# A helical minibinder against a TetR-family regulator

The target is a TetR-family transcriptional regulator from Gracilibacillus, or possibly one domain of it. The site is a largely helical surface that mixes aromatic, aliphatic and polar side chains, bordered by an asparagine-bearing loop.

Target sequence: MAARRAVEQELTRQMIIDVAHELFVEEGYQNVSMRKIARSLGYSHGAIYYHFKNKADLLTAMVDQDFAMINNEIDKLDHLNMKNEEKLRQLLLGYIQFGVNHKHHYEVMFMIRDKEVNSHTMESPNKSYYRFSKKVAELTNNQLPVTVIWSVFLMLHGFVAQYCRTDQSYENIRGLAETHVHLILRAINN

Starting binder, 87 residues: MIDPDELLLFSIRAVLEAGEPLSIENMRDMARILEGNAYAHPDLVIEVAEEAIEQAEERDDEESREIIARLRRIKRRAERIRRERRR

Predicted structure:
């Protein structure tokens, strides 16, 4: 097929990462092979290995990319000309929007319980949470106890975890997300 | 999978580096968390306690001196735990 041939000639790391996300979430890391990923994409086994040395290499790249995306969104707040309360609102809404619109990424980042995944990827989650926590602390002038910052994270995670295995887009749940973030902001402003 | 106790300890590090000094109450809360995690995460508690001590030393009041003493005790306890785990 002409369309399939064009896609096969331009196999990218991103195409492999996207399919791997779906397969790892659905079947678990142990049950997914590089051959299965290649088959799902319609490419040869060797074509996948041109991009990734092995499964662990693919997983590391996948997780690093996911946390780089979140870190970049957090860092963008520094360039906005707005009040800290408004930046905080955008940070919290942005977390929910990212998780709901990048469901497979979110599940790999936070929800898969797999020993090999944890051993390869622990530094990236810790660094991203550090950046999130630091941004919350900065935007609240360091007035929040650490346990409150932790509770804010848990409230956001609980919301995203509820929706990341659904077909809902952020647009479909925007009103619920705005209500959720509003309640969080009221709680910490008191 | 993310270890929630490690994430909580990284929250302390984040708060210490957020630019504004911690209130005395928040420093006590931080010390409580560090003390509770010294056994499970001695290396990380040592690092974070050192960072907390450094920030607390910027103050010059009795409450800060008490917190510094507590943090040093916590750090020394974590160092003993780390040494005892050598095999």
């Amino acid at each position: 097929m002409a369309a399939r041939r064009a896609v096969e000639q331009e196999l990218t790391r991103q195409m492999i990462i996207d399919v791997a996300h779906e397969l790892f979430v659905e079947e678990g890391y142990q049950n997914v092979s590089m051959r299965k990923i290649a088959r799902s994409l319609g490419y040869s086994h060797g074509a996948i290995y041109y991009h990734f040395k092995n499964k662990a290499d693919l997983l590391t790249a996948m997780v690093d990319q996911d946390f780089a995306m979140i870190n970049n969104e957090i860092d963008k707040l520094d360039h906005l000309n707005m009040k800290n309360e408004e930046k905080l609102r955008q940070l919290l809404l942005g977390y929910i929007q990212f998780g709901v619109n990048h469901k497979h990424h979110y599940e790999v980042m936070f929800m898969i319980r797999d020993k090999e995944v944890n051993s390869h990827t622990m530094e990236s989650p810790n660094k991203s949470y550090y950046r999130f926590s630091k941004k919350v602390a900065e935007l609240t002038n360091n007035q929040l106890p650490v346990t409150v910052i932790w509770s804010v994270f848990l409230m956001l995670h609980g919301f995203v975890a509820q929706y990341c295995r659904t077909d809902q887009s952020y647009e479909n749940i925007r009103g619920l997300a705005e209500t959720h973030v509003h309640l969080i902001l009221r709680a910490i402003n008191n | 999978m993310i270890d929630p106790d490690e994430l909580l300890l990284f929250s302390i590090r984040a708060v210490l580096e957020a630019g504004e000094p911690l209130s005395i109450e928040n420093m006590r809360d931080m010390a409580r968390i560090l003390e509770g995690n010294a056994y499970a995460h001695p290396d990380l508690v040592i690092e974070v306690a050192e960072e907390a001590i450094e920030q607390a030393e910027e103050r010059d009041d009795e409450e800060s001196r008490e917190i510094i003493a507590r943090l040093r005790r916590i750090k020394r306890r974590a160092e003993r735990i780390r040494r005892e785990r050598r095999r």

The binder's first helix lies across target Asn126, Tyr129, Tyr130 and Trp150, while its second approaches Pro145 and Val146. All structures, and all verdicts on whether binding rises, falls or holds, are computed rather than measured. Each step mutates the incumbent, the best design so far, and is compared with it.

## The first helix and its flanks

Step 1, L7S+L8M+A18Y, gives a large predicted loss. In the incumbent, binder Leu7 and Leu8 lie against target Trp150, and Ala18 meets target Ala137. Serine gives up nonpolar surface and tyrosine demands room, but the variant has no reliable placement, so neither explanation can be checked.

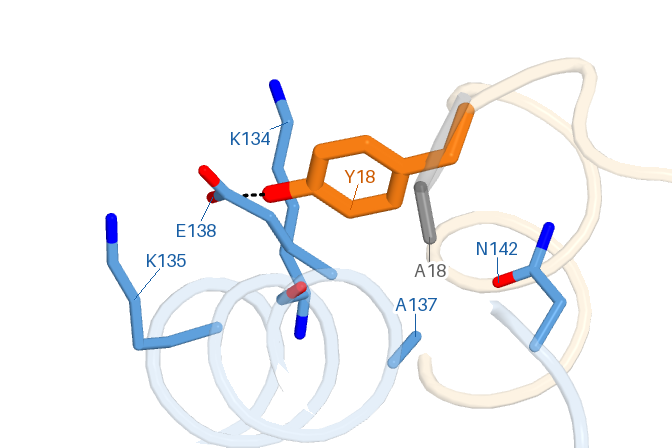
A18Y near target Lys134, Ala137 and Glu138, with the old side chain in gray, the new one in orange and target residues in blue. In every panel, a dashed line is a polar contact in that particular model; the text follows the consensus of the predictions, so the two can differ.

Step 2, E6T+F10W+E20W, is predicted to be severely damaging. Binder Glu6 originally grazes the target, Phe10 rests on target Asn126, and Glu20 adjoins target Asn141 and Asn142. The bulky tryptophans may be hard to accommodate, although the modelled complex is too uncertain to implicate any one mutation.

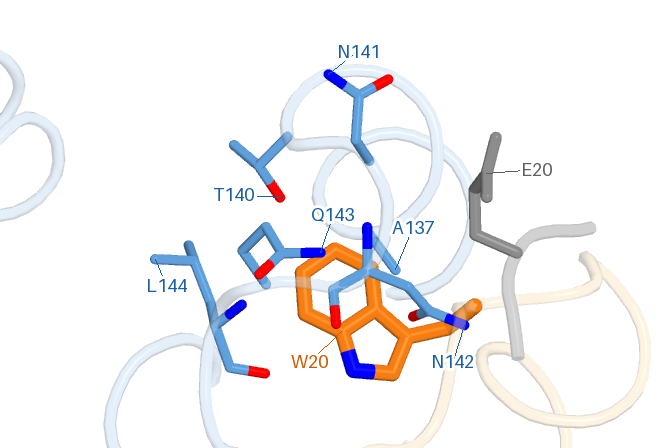
E20W near target Asn141 and Asn142, with the variant laid onto the earlier design's pose.

Step 3, E17D, outperforms the incumbent by a wide margin in silico and replaces it. In the binder's first helix, aspartate keeps glutamate's hydrogen bond and contact with target Tyr130 and adds contact with Lys134. The side chain is shorter by a methylene group, which plausibly fits this spot better and leaves less flexibility to lose on binding.

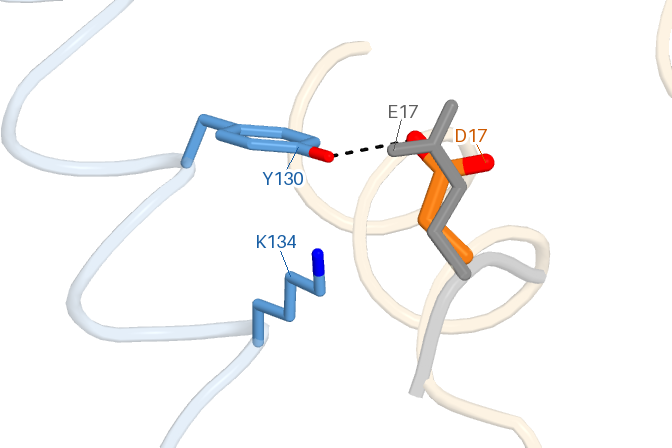
E17D beside target Tyr130 and Lys134.

Step 4, L7I+V15Y+R32F, brings a steep predicted loss. The incumbent's Leu7 nestles among target Asn126, Tyr129, Trp150 and Phe153, its Val15 touches target Val146, and its Arg32 has no lasting partner. Isoleucine branches closer to the backbone than leucine, and tyrosine is much larger than valine. Either could disturb the fit, but no dependable binding mode emerges.

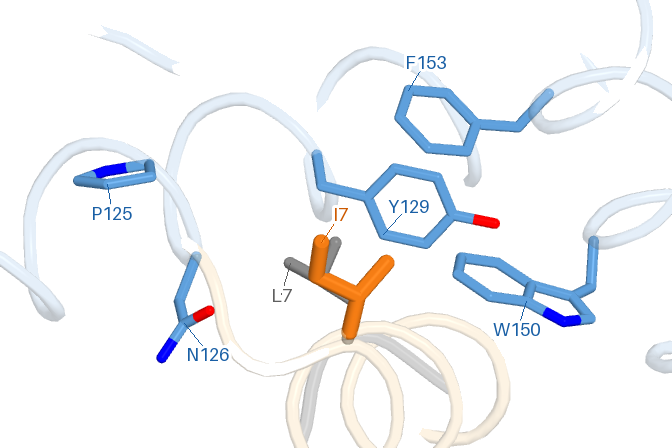
L7I among target Asn126, Tyr129, Trp150 and Phe153.

## Around the target loop

Step 5, N26H, is predicted to be neutral and is not retained. Asn26, in the binder's second helix, hydrogen-bonds to the backbone of target Gln143 and touches Pro145. Histidine loses the bond but lies along Gln143, Leu144 and Pro145, so broader contact may compensate.

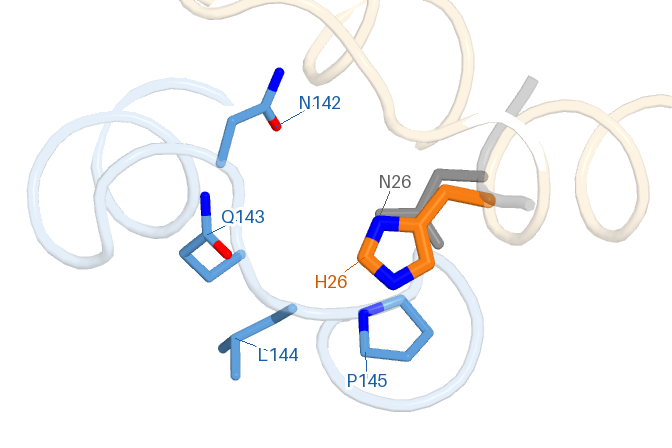
N26H alongside target Gln143, Leu144 and Pro145.

Step 6, I2M+V15I, underperforms in silico. In the binder's N-terminal loop, Met2 keeps isoleucine's contacts with target Phe110 and Pro125. Ile15 preserves the backbone hydrogen bond to target Asn142 and reaches Ile149 as well as Val146. Meanwhile binder Leu7 loses target Phe153, suggesting that extra bulk at one point may shift the helix at another.

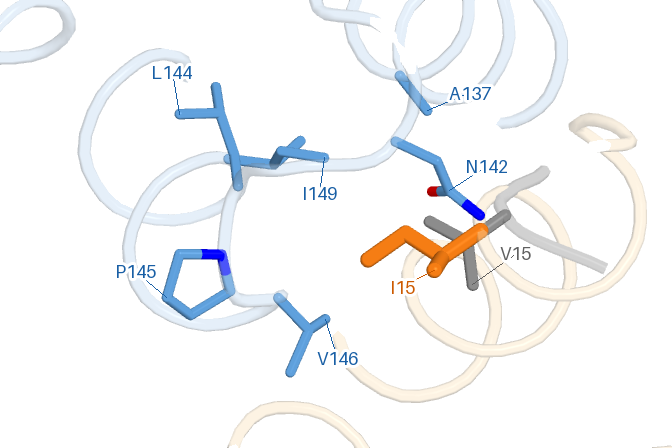
V15I near target Asn142, Val146 and Ile149.

## The N-terminal region and the aromatic patch

For step 7, D3N+P4A+I12Q, the predicted loss is large. Binder position 3 stays disengaged, Ala4 still touches target Trp150, and Gln12 still touches target Val146. Elsewhere, binder Ile2 loses target Pro125 and binder Ile33 loses Val146. Removing proline's rigidity or placing a polar amide against valine could loosen the arrangement, though these causes cannot be separated.

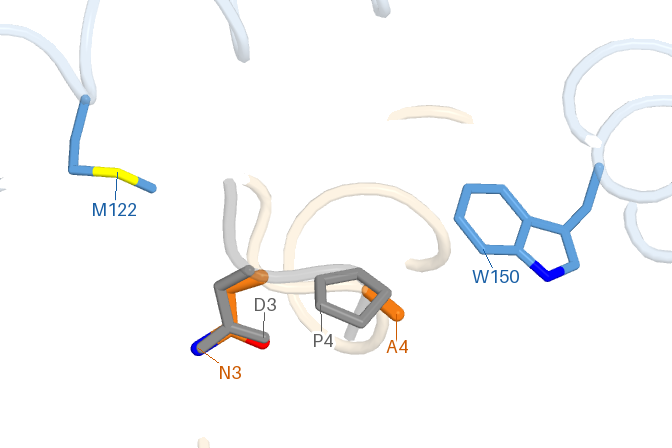
P4A and D3N, with target Met122 and Trp150.

Step 8, E6Q+L22V, is predicted to be advantageous, and both mutations enter the incumbent. Binder Gln6 replaces glutamate's hydrogen bond to target Asn126 with simple contact, while loop position 22 only brushes target Asn142 before and after. These local changes explain little. The benefit may be indirect: binder Phe10 gains target Tyr129, and binder Asn26 forms hydrogen bonds to the backbone of target Leu144 and Val146, although binder Ile12 and Ile33 slip away from Val146.

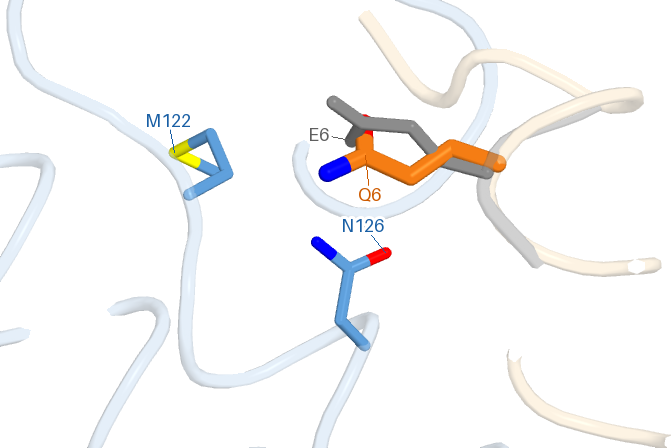
E6Q near target Met122 and Asn126.

Step 9, I2F+F10L+S11T, yields a predicted gain and becomes the incumbent. Binder Phe2 keeps target Phe110 and trades Met109 and Pro125 for Phe153, joining an aromatic cluster. Binder Leu10 retains target Asn126 and Tyr129 but releases Tyr130, and Leu7 loses Asn126. Binder Thr11 keeps serine's hydrogen bond to Tyr129 and now touches target Val146 and Ile149. Threonine's hydroxyl and methyl groups seem suited to this mixed environment, but the credit belongs to the trio.

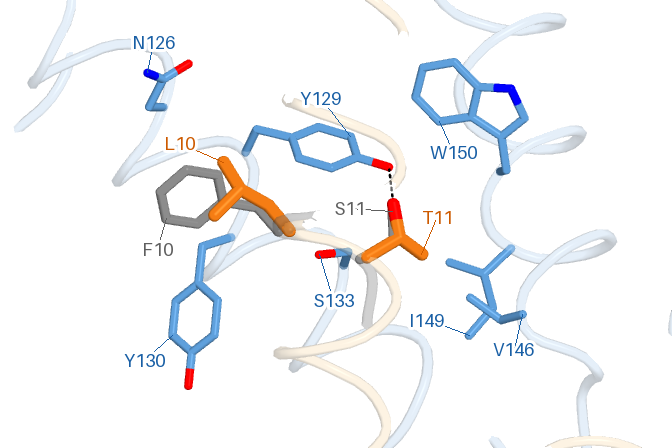
S11T and F10L, with target Asn126, Tyr129, Val146 and Ile149.

Step 10, F2M+Q6H+I33Q, is predicted to be tolerated, with no net change, so the incumbent stands. Binder Met2 gives up target Phe153 but touches Met109, Phe110, Pro125 and Asn126, and forms a backbone-to-backbone hydrogen bond with Met109. Binder His6, like glutamine, only skims Asn126. In the second helix, Gln33 settles against target Thr147, to which binder Asp29 now hydrogen-bonds. A longer list of contacts need not mean stronger predicted binding.

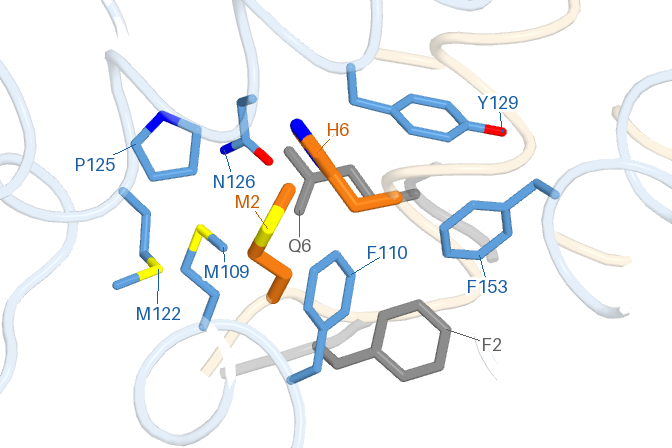
F2M and Q6H, with target Met109, Phe110, Asn126 and Phe153.

Step 11, L8W, is predicted to be deleterious. Binder Leu8 rests against target Trp150; tryptophan keeps that contact and extends to Val146 and Thr147. The added contacts do not explain the loss, though the large, rigid indole may fit less comfortably than leucine.

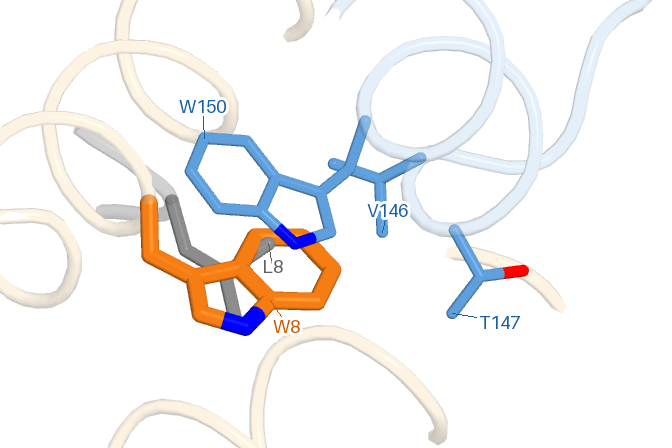
L8W beside target Val146, Thr147 and Trp150.

## The middle and far end of the first helix

Step 12, D17N, leaves predicted binding about level and is set aside. Binder Asn17 loses the hydrogen bond to target Tyr130 and keeps only faint contact with it and Lys134, while binder Met1 gains target Asn118. Since aspartate and asparagine fare alike, the earlier advantage over glutamate probably owes more to length than to charge or that bond.

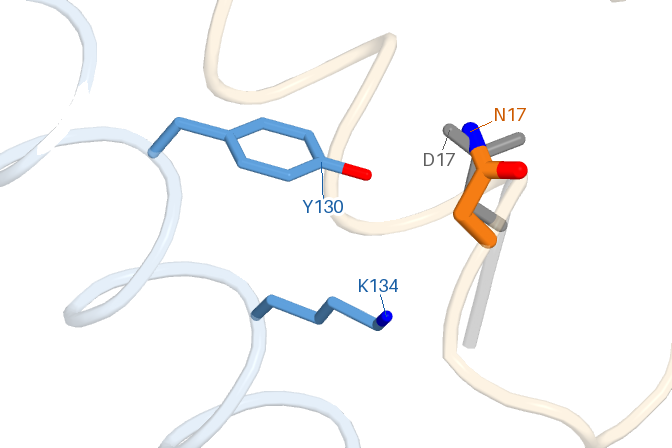
D17N beside target Tyr130 and Lys134.

Step 13, V15T, is predicted to be neutral, and valine stays. Binder Thr15 loses contact with target Val146 but retains the backbone hydrogen bond to Asn142. Threonine is nearly valine's shape, so compactness may matter more here than a wholly nonpolar surface.

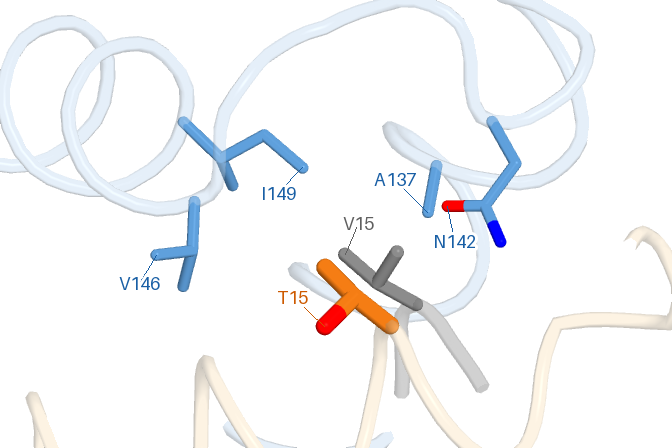
V15T near target Asn142, Val146 and Ile149.

Step 14, L10I+A14L, results in a predicted loss. Binder Ile10 adds target Tyr130 to leucine's contacts, while Leu14 keeps alanine's contacts with Tyr130 and Ser133 but loses Lys134. Despite some new contacts elsewhere, binder Arg13 and Asp17 no longer lie against Tyr130, and Val15 loses its backbone bond to target Asn142. Leucine may wedge the helices apart where alanine lets them approach, though it is not tested alone.

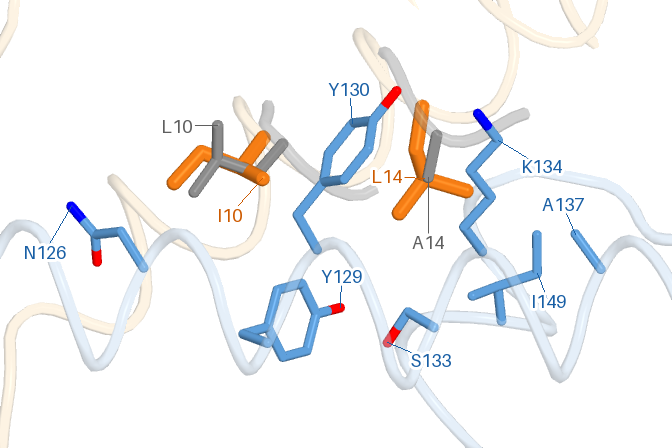
A14L and L10I, with target Tyr129, Tyr130, Ser133 and Lys134.

Step 15, L10F+T11I+S64A, falls short of the incumbent in silico. Binder Phe10 keeps target Asn126 but loses Tyr129. Binder Ile11 touches target Ser133, Ile149, Trp150 and Phe153, yet leaves Val146 and cannot hydrogen-bond to Tyr129. Position 64, in the binder's fourth helix, stays off the interface. Weaker engagement of Tyr129 is a plausible cause.

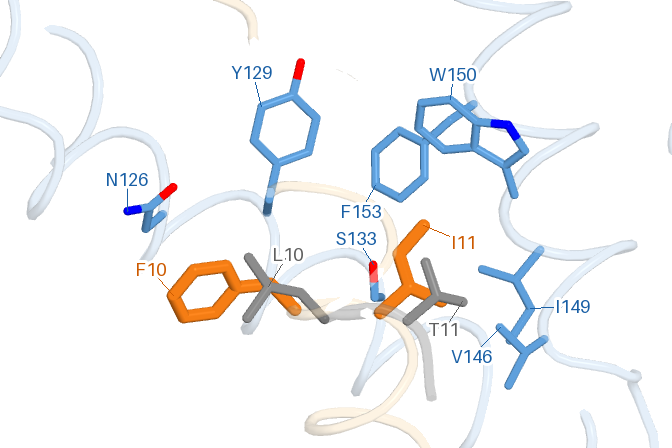
T11I and L10F, with target Asn126, Tyr129, Ile149 and Trp150.

## The complete interface

The best design is the incumbent from step 9, carrying I2F+E6Q+F10L+S11T+E17D+L22V. It far outperforms the starting binder in silico, and its interface is modelled with confidence.

Final sequence: MFDPDQLLLLTIRAVLDAGEPVSIENMRDMARILEGNAYAHPDLVIEVAEEAIEQAEERDDEESREIIARLRRIKRRAERIRRERRR

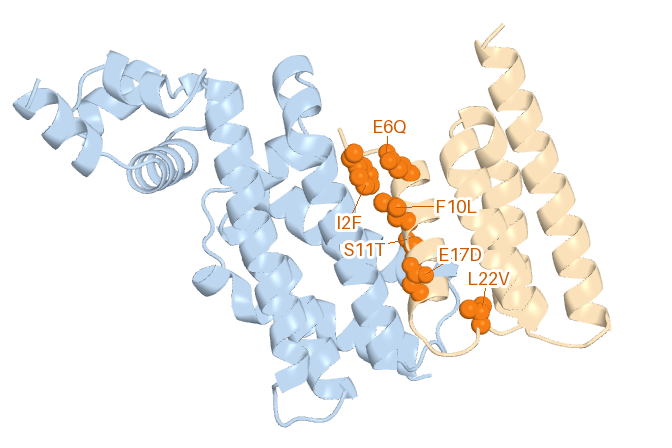
The whole final complex, with the target in pale blue, the binder in pale orange and side chains that differ from the start as orange spheres.

The predictions favor a closely seated first helix with a nonpolar N-terminal region: binder Pro4, Leu7 and Leu8 against target Trp150, and phenylalanine, or possibly methionine, at position 2 against target Phe110. Around target Tyr129, they favor leucine at binder position 10 and a small hydroxyl-bearing residue at 11, choices tested only in combination. The clearest single preference is for a short polar side chain at 17, beside target Tyr130 and Lys134.

Near the target loop, the favored designs keep binder positions 14, 15 and 18 compact, with backbone hydrogen bonds from 15 and 20 to target Asn142. Position 26 accepts asparagine or histidine. The predictions argue against tryptophan at 8 and, less directly, against enlarging 14, 15, 18 or 20 or removing the hydroxyl at 11. Throughout, they favor fit over added bulk.